Nanobody recognition of a CHCH domain-containing protein

The target is a CHCH domain-containing protein from Scenedesmaceae.

Target sequence: MPPQQNAAGTNSDRYMRAFASSLAACSAQAQAYGKCLSDRLPEVEKGCCQREFQSLKQCFVKEFKARKRG

Starting nanobody, numbered sequentially rather than by an antibody scheme: EVQLVESGGGLVQPGGSLRLSCAASGVIFGPIAVGWFRQAPGKGREFVATHLAIGSISRTNYADSVKGRFTISRDNAGNSVYLQMNSLRAEDTAVYYCLFDTLEGLLRGEEFFYWGQGTQVTVSS

Computed backbone of the complex, before any changes:
Amino acid sequence: MPPQQNAAGTNSDRYMRAFASSLAACSAQAQAYGKCLSDRLPEVEKGCCQREFQSLKQCFVKEFKARKRG
Amino acid sequence: EVQLVESGGGLVQPGGSLRLSCAASGVIFGPIAVGWFRQAPGKGREFVATHLAIGSISRTNYADSVKGRFTISRDNAGNSVYLQMNSLRAEDTAVYYCLFDTLEGLLRGEEFFYWGQGTQVTVSS
């Protein structure tokens, strides 16, 4: 069923696919952010993983910008 | 805007059960962390349960005081989170808050943590 839903992804879904593929391209940074959040439980708050978030953001912005172009 | 609305609180006898719900609206990209925290009168906010899923990490955690009695879950669409509370005790009396941490912050340049307004749970005979 999921592949059929992906196959139904039209031009209207390109933005969401660009988001998802960009995040996948930044998997190392995503894992680092997730590990930081995991280590901070139960006291997770905004800013507790700022370094890891910024690293993920920098990678994501680069990859997303490239994928929107084309 | 992202909005979180808790429901399902109320008055229940010791040993009873309640199911809390937290519905999110305005979420463009699904949350990577969902959770429940609680605050009893005169106390600080206490962790209850969380589920974290990002990259290859997937973890569900419970406070020791609720393990075996409470279960966090979410629907397949990911915009609602639930807390099933069984075998309730007087010490579970508190306002329960849900938490979402979403990746929408990657587009805004800062982390996007969202807290609900709270729902009261009272366990009394």

All structures here are computed models, and the binding outcomes are predictions drawn from them, not measurements.

In the first trial, F29->G/L52->P appears detrimental to predicted binding. The binder gives up an aromatic ring in CDR1 and takes a proline into CDR2. Neither the starting design nor the variant can be placed reliably on the target, so no contact explains the difference. The starting sequence remains the working design.

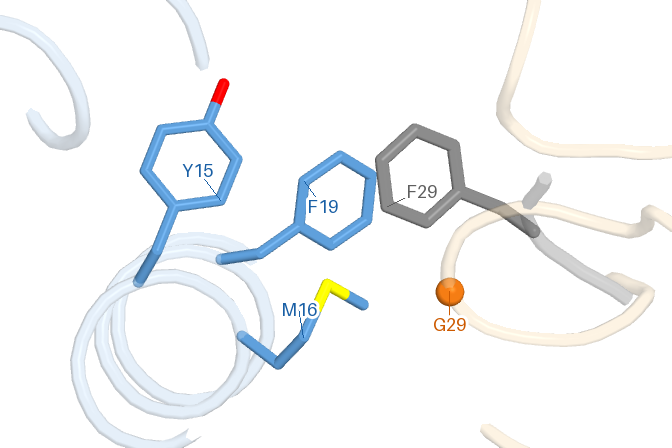
The binder's F29->G change near target Y15, M16 and F19, with the old side chain gray, the new one orange and target residues blue. The close-ups each come from a single predicted structure, whose polar contacts are dashed; the text follows the consensus of the predictions, so the two can differ.

With G55->L/L107->P, the nanobody is predicted to be a better binder, and the pair is kept. A well-defined complex now emerges. In CDR2, L55 lies against target L23, S27 and A30, while in CDR3, P107 meets target F19, F60 and F64. Leucine adds nonpolar surface, and proline may stiffen its loop while offering a ring to aromatic partners. Either change could be responsible.

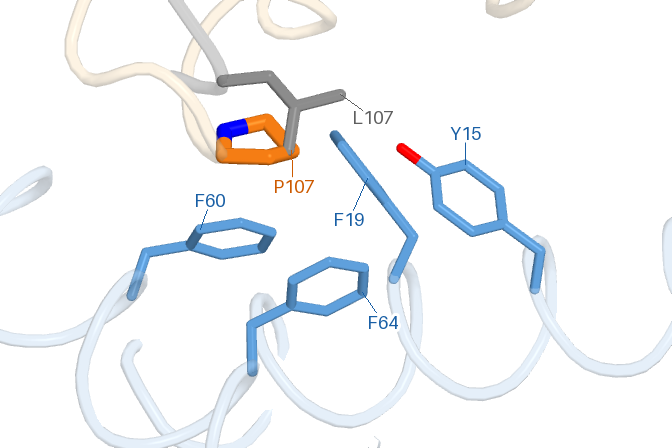
L107->P beside target Y15, F19, F60 and F64.

The R59->Y/G109->Q variant is predicted to associate far less readily than the working design, and has no settled position on the target. Binder R59 in CDR2 had hydrogen-bonded to target S38, and G109 in CDR3 had grazed target F53 and K57. Tyrosine may not reproduce the arginine's bond, or the loop may need the flexibility of glycine.

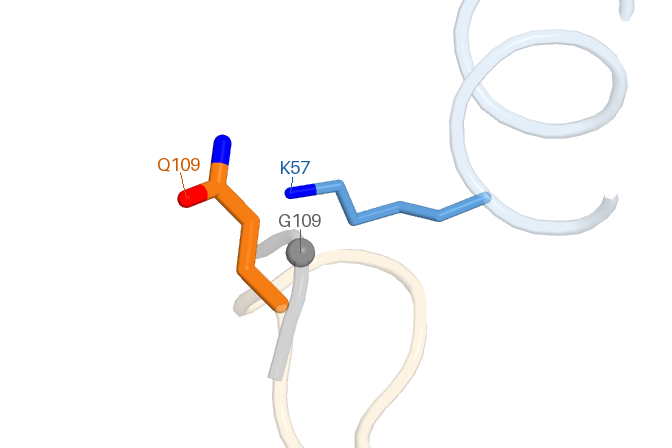
G109->Q beside target K57.

As a result of I57->T/G109->I, predicted affinity decreases, and the binding mode becomes uncertain. Binder I57 in CDR2 had rested on target Q31 and G34, a helical surface that the smaller, polar threonine would probably cover less well. Isoleucine also puts a branched side chain at binder position 109, where there was none.

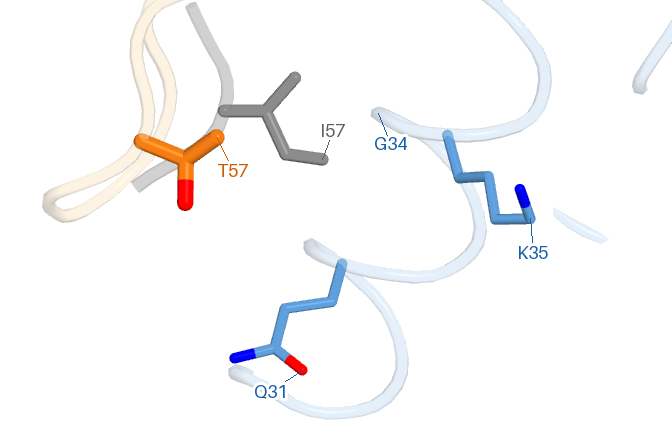
I57->T beside target Q31, G34 and K35.

Once S56->Y/F113->T is in place, the binder is expected to hold the target more loosely. In the working design, S56 in CDR2 hydrogen-bonds to target Q31, and F113 in CDR3 lies along the target loop at V44, E45 and K46. The variant finds no dependable fit, perhaps because tyrosine is too long for the first role or threonine too small for the second.

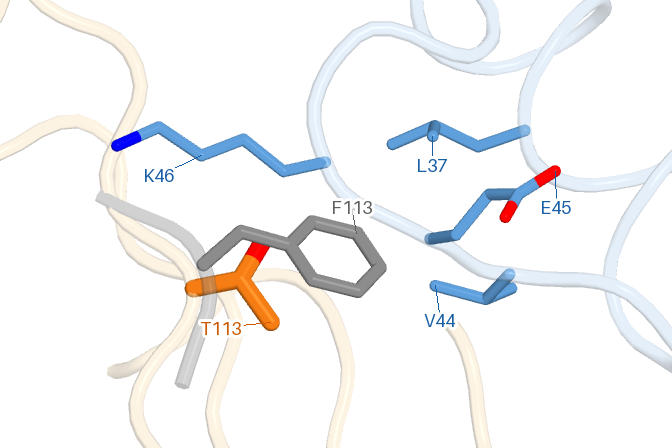
F113->T beside target L37, V44, E45 and K46.

P107->W/E110->K/F113->R appears harmful to binding in the model, leaving no clear docking arrangement. Tryptophan adds bulk where proline met the target's phenylalanines, and binder E110, which only brushed target F53, reverses its charge. Arginine at 113 might also be repelled by target K46. These CDR3 effects cannot be separated.

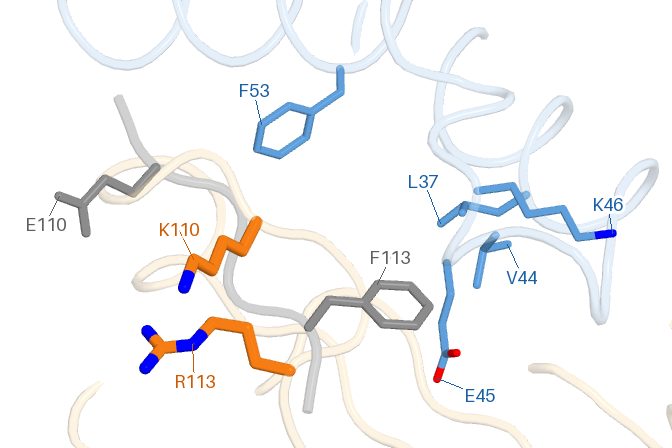
F113->R and E110->K with target V44, E45, K46 and F53.

With I54->V/S56->G/P107->L, the nanobody is predicted to be a poorer binder than the working design, and its placement is unresolved. Valine shortens a CDR2 side chain that touched target A30, and glycine removes the hydroxyl that bonded to target Q31. Position 107 reverts to leucine, still nonpolar but without proline's backbone restraint.

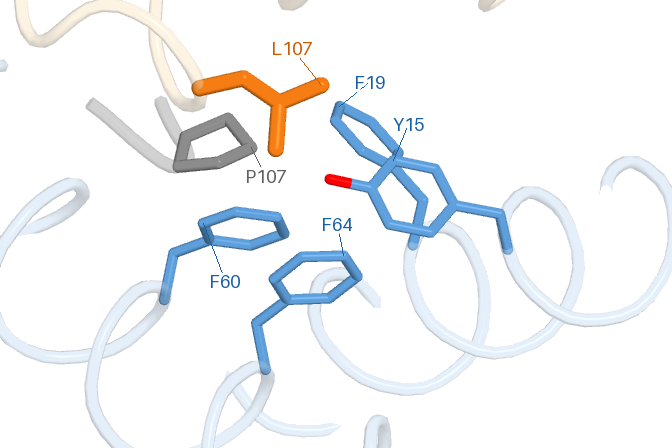
P107->L beside target Y15, F19, F60 and F64.

The E111->F/F113->W variant is expected to associate less readily, and yields no convincing complex. Binder E111 in CDR3 had hydrogen-bonded to target Y33 and the backbone of G47 while leaning on F53. A phenylalanine side chain cannot make those bonds, which is a plausible cost, although the larger ring at 113 may also contribute.

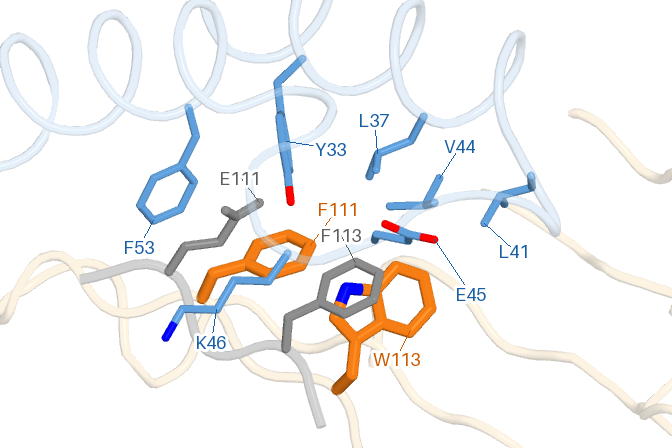
E111->F and F113->W with target Y33, V44, K46 and F53.

As a result of A33->L/I54->V/I57->L, predicted affinity increases greatly, and all three changes enter the working design. In CDR1, L33 reaches target L37, where alanine had no lasting contact. Binder V54 touches target Q31 as well as A30, and L57 keeps Q31 while trading G34 for K35. Nearby, binder L55 loses target A30, and R59 gains a salt bridge to target D39 despite approaching the positive K35. A better fit along this helix is a reasonable inference. I54->V has also appeared in a rejected variant, so a group's outcome says little about any one member.

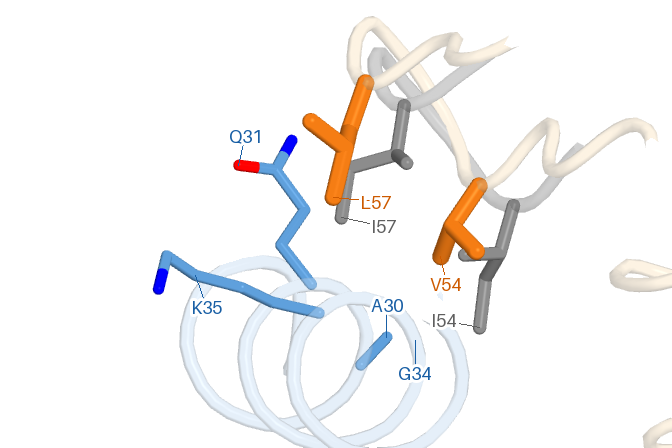
I57->L and I54->V with target A30, Q31, G34 and K35.

Once L103->Y/P107->G/E111->R is introduced, the binder is predicted to bind far more loosely, with no consistent orientation. Binder L103 in CDR3 had nestled among target L23, Y33 and L56, where tyrosine may be too large or polar. Glycine removes the proline ring, and arginine replaces the hydrogen-bond-accepting carboxylate at 111 with a positively charged donor.

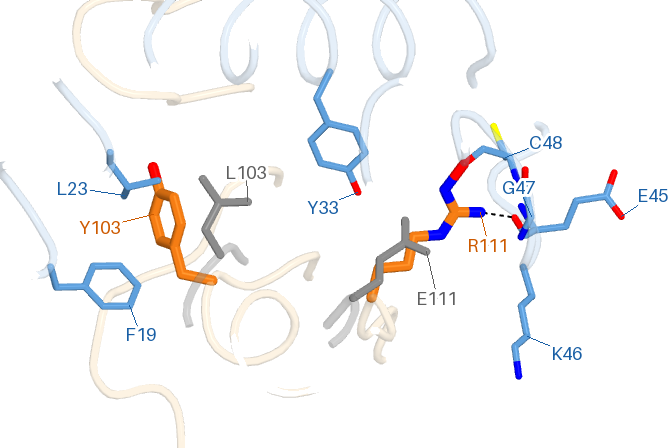
E111->R and L103->Y with target L23, Y33, K46 and G47.

L55->G/L103->A/P107->K gives what is expected to be a much poorer binder, and the model cannot seat it securely. The first two changes strip away leucines that touched target S27 and the L23, Y33 and L56 patch. The third puts a charge where proline faced aromatic rings. Lost hydrophobic packing is the likely common thread.

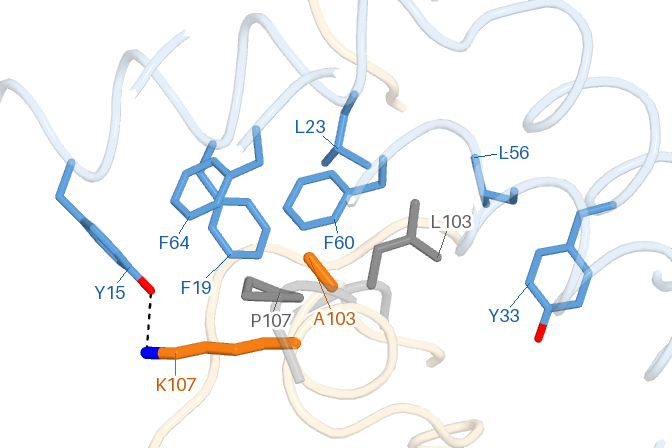
P107->K and L103->A with target F19, L23, Y33, L56, F60 and F64.

The L33->K/E110->I variant is predicted to associate less readily, though it stays docked. Binder K33 merely skims target L37, L41, E43 and V44, whereas leucine sat against L37. Position 110 still only brushes target F53. Binder L99 and W115 gain contact with target V44, but D101 loses its hydrogen bond to target Y33, and F113 loses target E45. Lysine probably suits this largely nonpolar patch poorly.

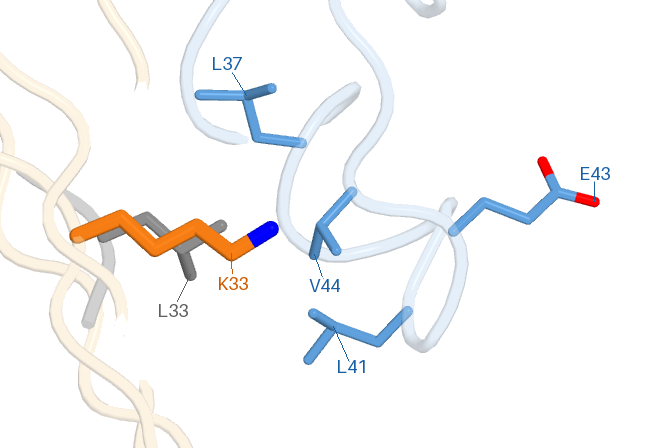
L33->K beside target L37, L41, E43 and V44.

As a result of S56->N/P107->Q/F113->W, computed affinity decreases. Binder N56 fails to keep the bond to target Q31, and Q107 retains target F60 and F64 but loses F19. W113 touches the same loop residues as phenylalanine did. The visible losses are thus at 56 and 107, though that does not clear the tryptophan.

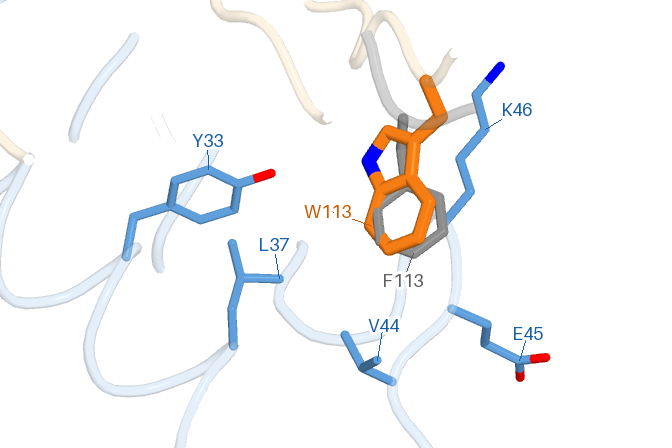
F113->W beside target Y33, L37, V44, E45 and K46.

Once L57->I/L106->T/G109->Y is made, the binder is expected to bind more loosely, and it shifts on the target. Binder L106 in CDR3 had fitted among target F53, L56, K57 and F60, whereas neither T106 nor Y109 holds a contact. Binder I57 touches target G34 in place of Q31 and K35, and the S56 hydrogen bond and R59 salt bridge disappear. New contacts from binder I28, F29 and L33 to target Y15, F64 and L41, respectively, apparently do not compensate.

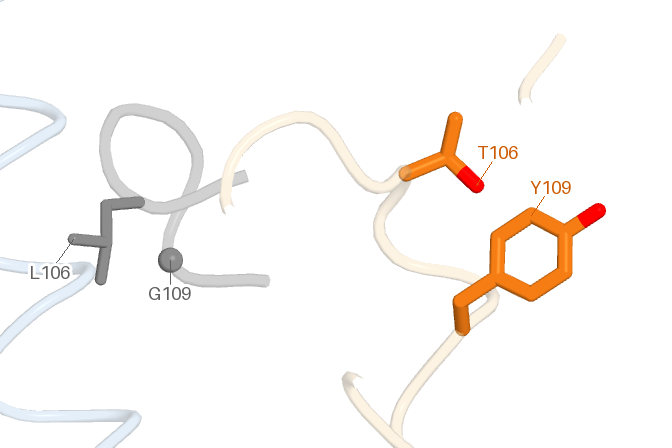
L106->T and G109->Y, with the earlier binder superimposed on the new pose.

S56->T/D101->V appears beneficial to predicted binding and is carried forward. Threonine preserves the hydrogen bond to target Q31 while adding a methyl group. In CDR3, V101 gives up aspartate's bond to target Y33 and only grazes Y33 and L37. Binder L55 gains contact with target A24, and R59 with target K35. The contacts alone do not clearly explain the gain, but removing a charge beside nonpolar residues may lower the cost of shedding water.

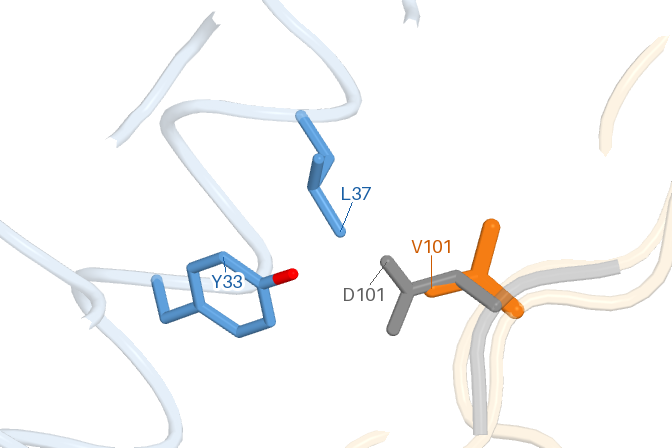
D101->V beside target Y33 and L37.

With V54->T/R59->P/F113->L, the nanobody is predicted to be a far poorer binder than the working design. Binder T54 still touches target Q31 but loses A30 and the backbone hydrogen bond to Q31. Proline at 59 forfeits the salt bridge to target D39 and may distort CDR2, while L113 keeps the loop contacts. Binder L33 and V101 settle against target L37, but F37, L57 and P107 lose target V44, Q31 and F64, respectively, suggesting a widespread disturbance.

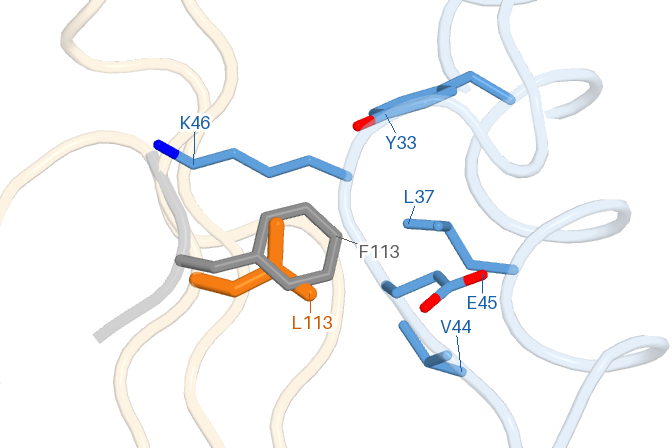
F113->L beside target Y33, L37, V44, E45 and K46.

The L52->I/T56->V variant is modelled as associating less readily. Binder I52 adds target L37 and S38 to its contact with G34, and L57 also reaches G34, while L55 loses target A24. Valine at 56 resembles threonine in shape but cannot hydrogen-bond through its side chain to target Q31. That bond may be worth more than the added packing.

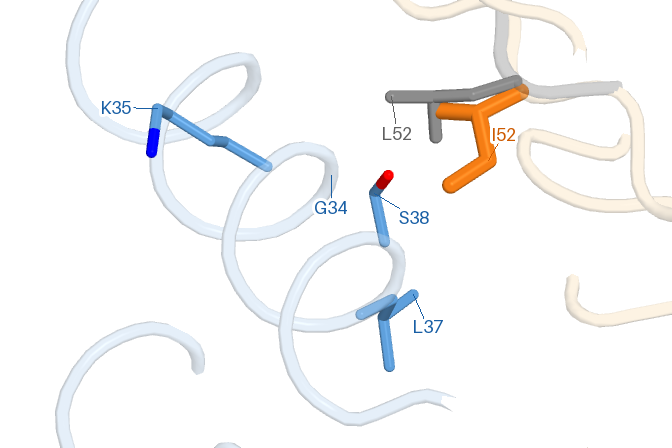
L52->I beside target G34, K35, L37 and S38.

As a result of L57->Y/L99->V, predicted affinity falls. Binder Y57 touches target Q31 and K35 just as leucine did, but T56 loses its bond to Q31 and R59 its packing against K35, so the ring may displace its neighbours. In CDR3, shortening L99 removes a faint contact with target V44.

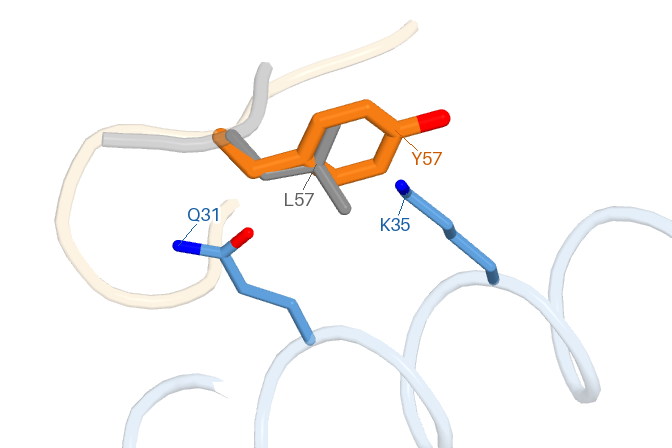
L57->Y beside target Q31 and K35.

Once G30->S/S58->R/E104->Q is in place, the binder is predicted to hold the target more tightly, and the changes are kept. In CDR1, S30 meets target F19, where glycine had no stable contact. Position 58 in CDR2 has no regular partner before or after, and 104 in CDR3 still brushes F19, now without a charge. The new contact or the more positive net charge could contribute.

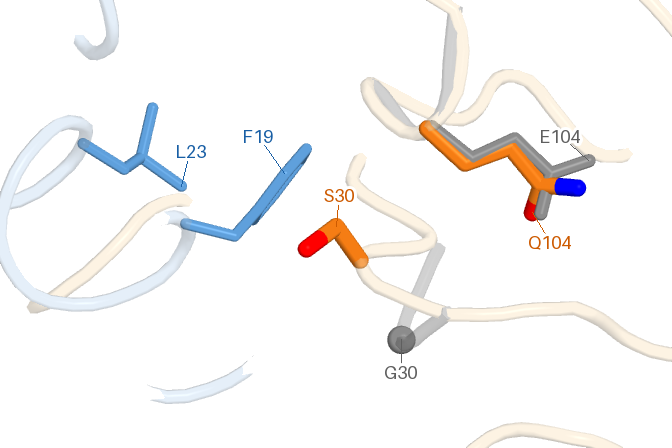
G30->S and E104->Q with target F19 and L23.

This last design is the best overall and is predicted to bind far better than the start, with a confidently modelled interface. It carries G30->S/A33->L/I54->V/G55->L/S56->T/I57->L/S58->R/D101->V/E104->Q/L107->P.

Final sequence: EVQLVESGGGLVQPGGSLRLSCAASGVIFSPILVGWFRQAPGKGREFVATHLAVLTLRRTNYADSVKGRFTISRDNAGNSVYLQMNSLRAEDTAVYYCLFVTLQGLPRGEEFFYWGQGTQVTVSS

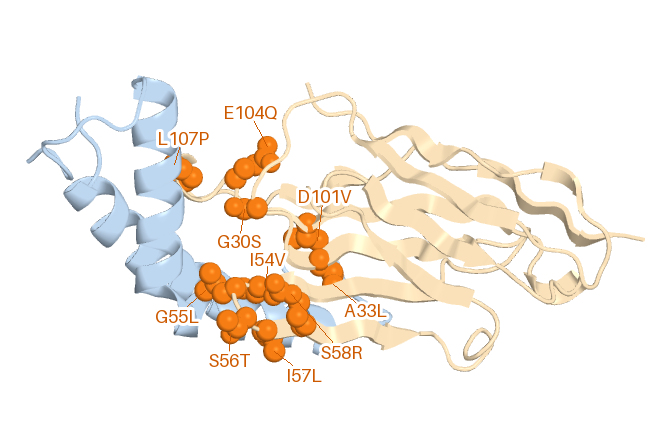
The final complex, with the target pale blue, the binder pale orange and side chains that differ from the start as orange spheres.

The predictions favor a binder that covers the target's hydrophobic helical surface with compact nonpolar side chains from CDR3. L103 meets target L23, Y33 and L56, L106 meets F53, L56, K57 and F60, and P107 meets F19, F60 and F64. From CDR1, F29 and S30 add cover around target F19. At the target's loop, binder F113 lies along V44 to K46, helped by framework F37 on V44 and F47 on L41 and P42. Binder E111 supplies a carboxylate for target Y33 and the G47 backbone.

Along the target stretch from S27 to D39, the predictions favor aliphatic residues at binder positions 54, 55 and 57, a small hydroxyl-bearing residue at 56 for target Q31, and arginine at 59 for target D39. Leucine at binder position 33 and uncharged residues at 101 and 104 also accompany gains.

The models disfavor variants that shrink the contacting CDR3 leucines, replace P107, G109 or F113, bring lysine against nonpolar patches, or sacrifice the polar bonds at 56, 59 and 111. Because every trial combines changes, these preferences are inferred from groups. Together they point to close nonpolar packing, held in register by well-placed polar side chains.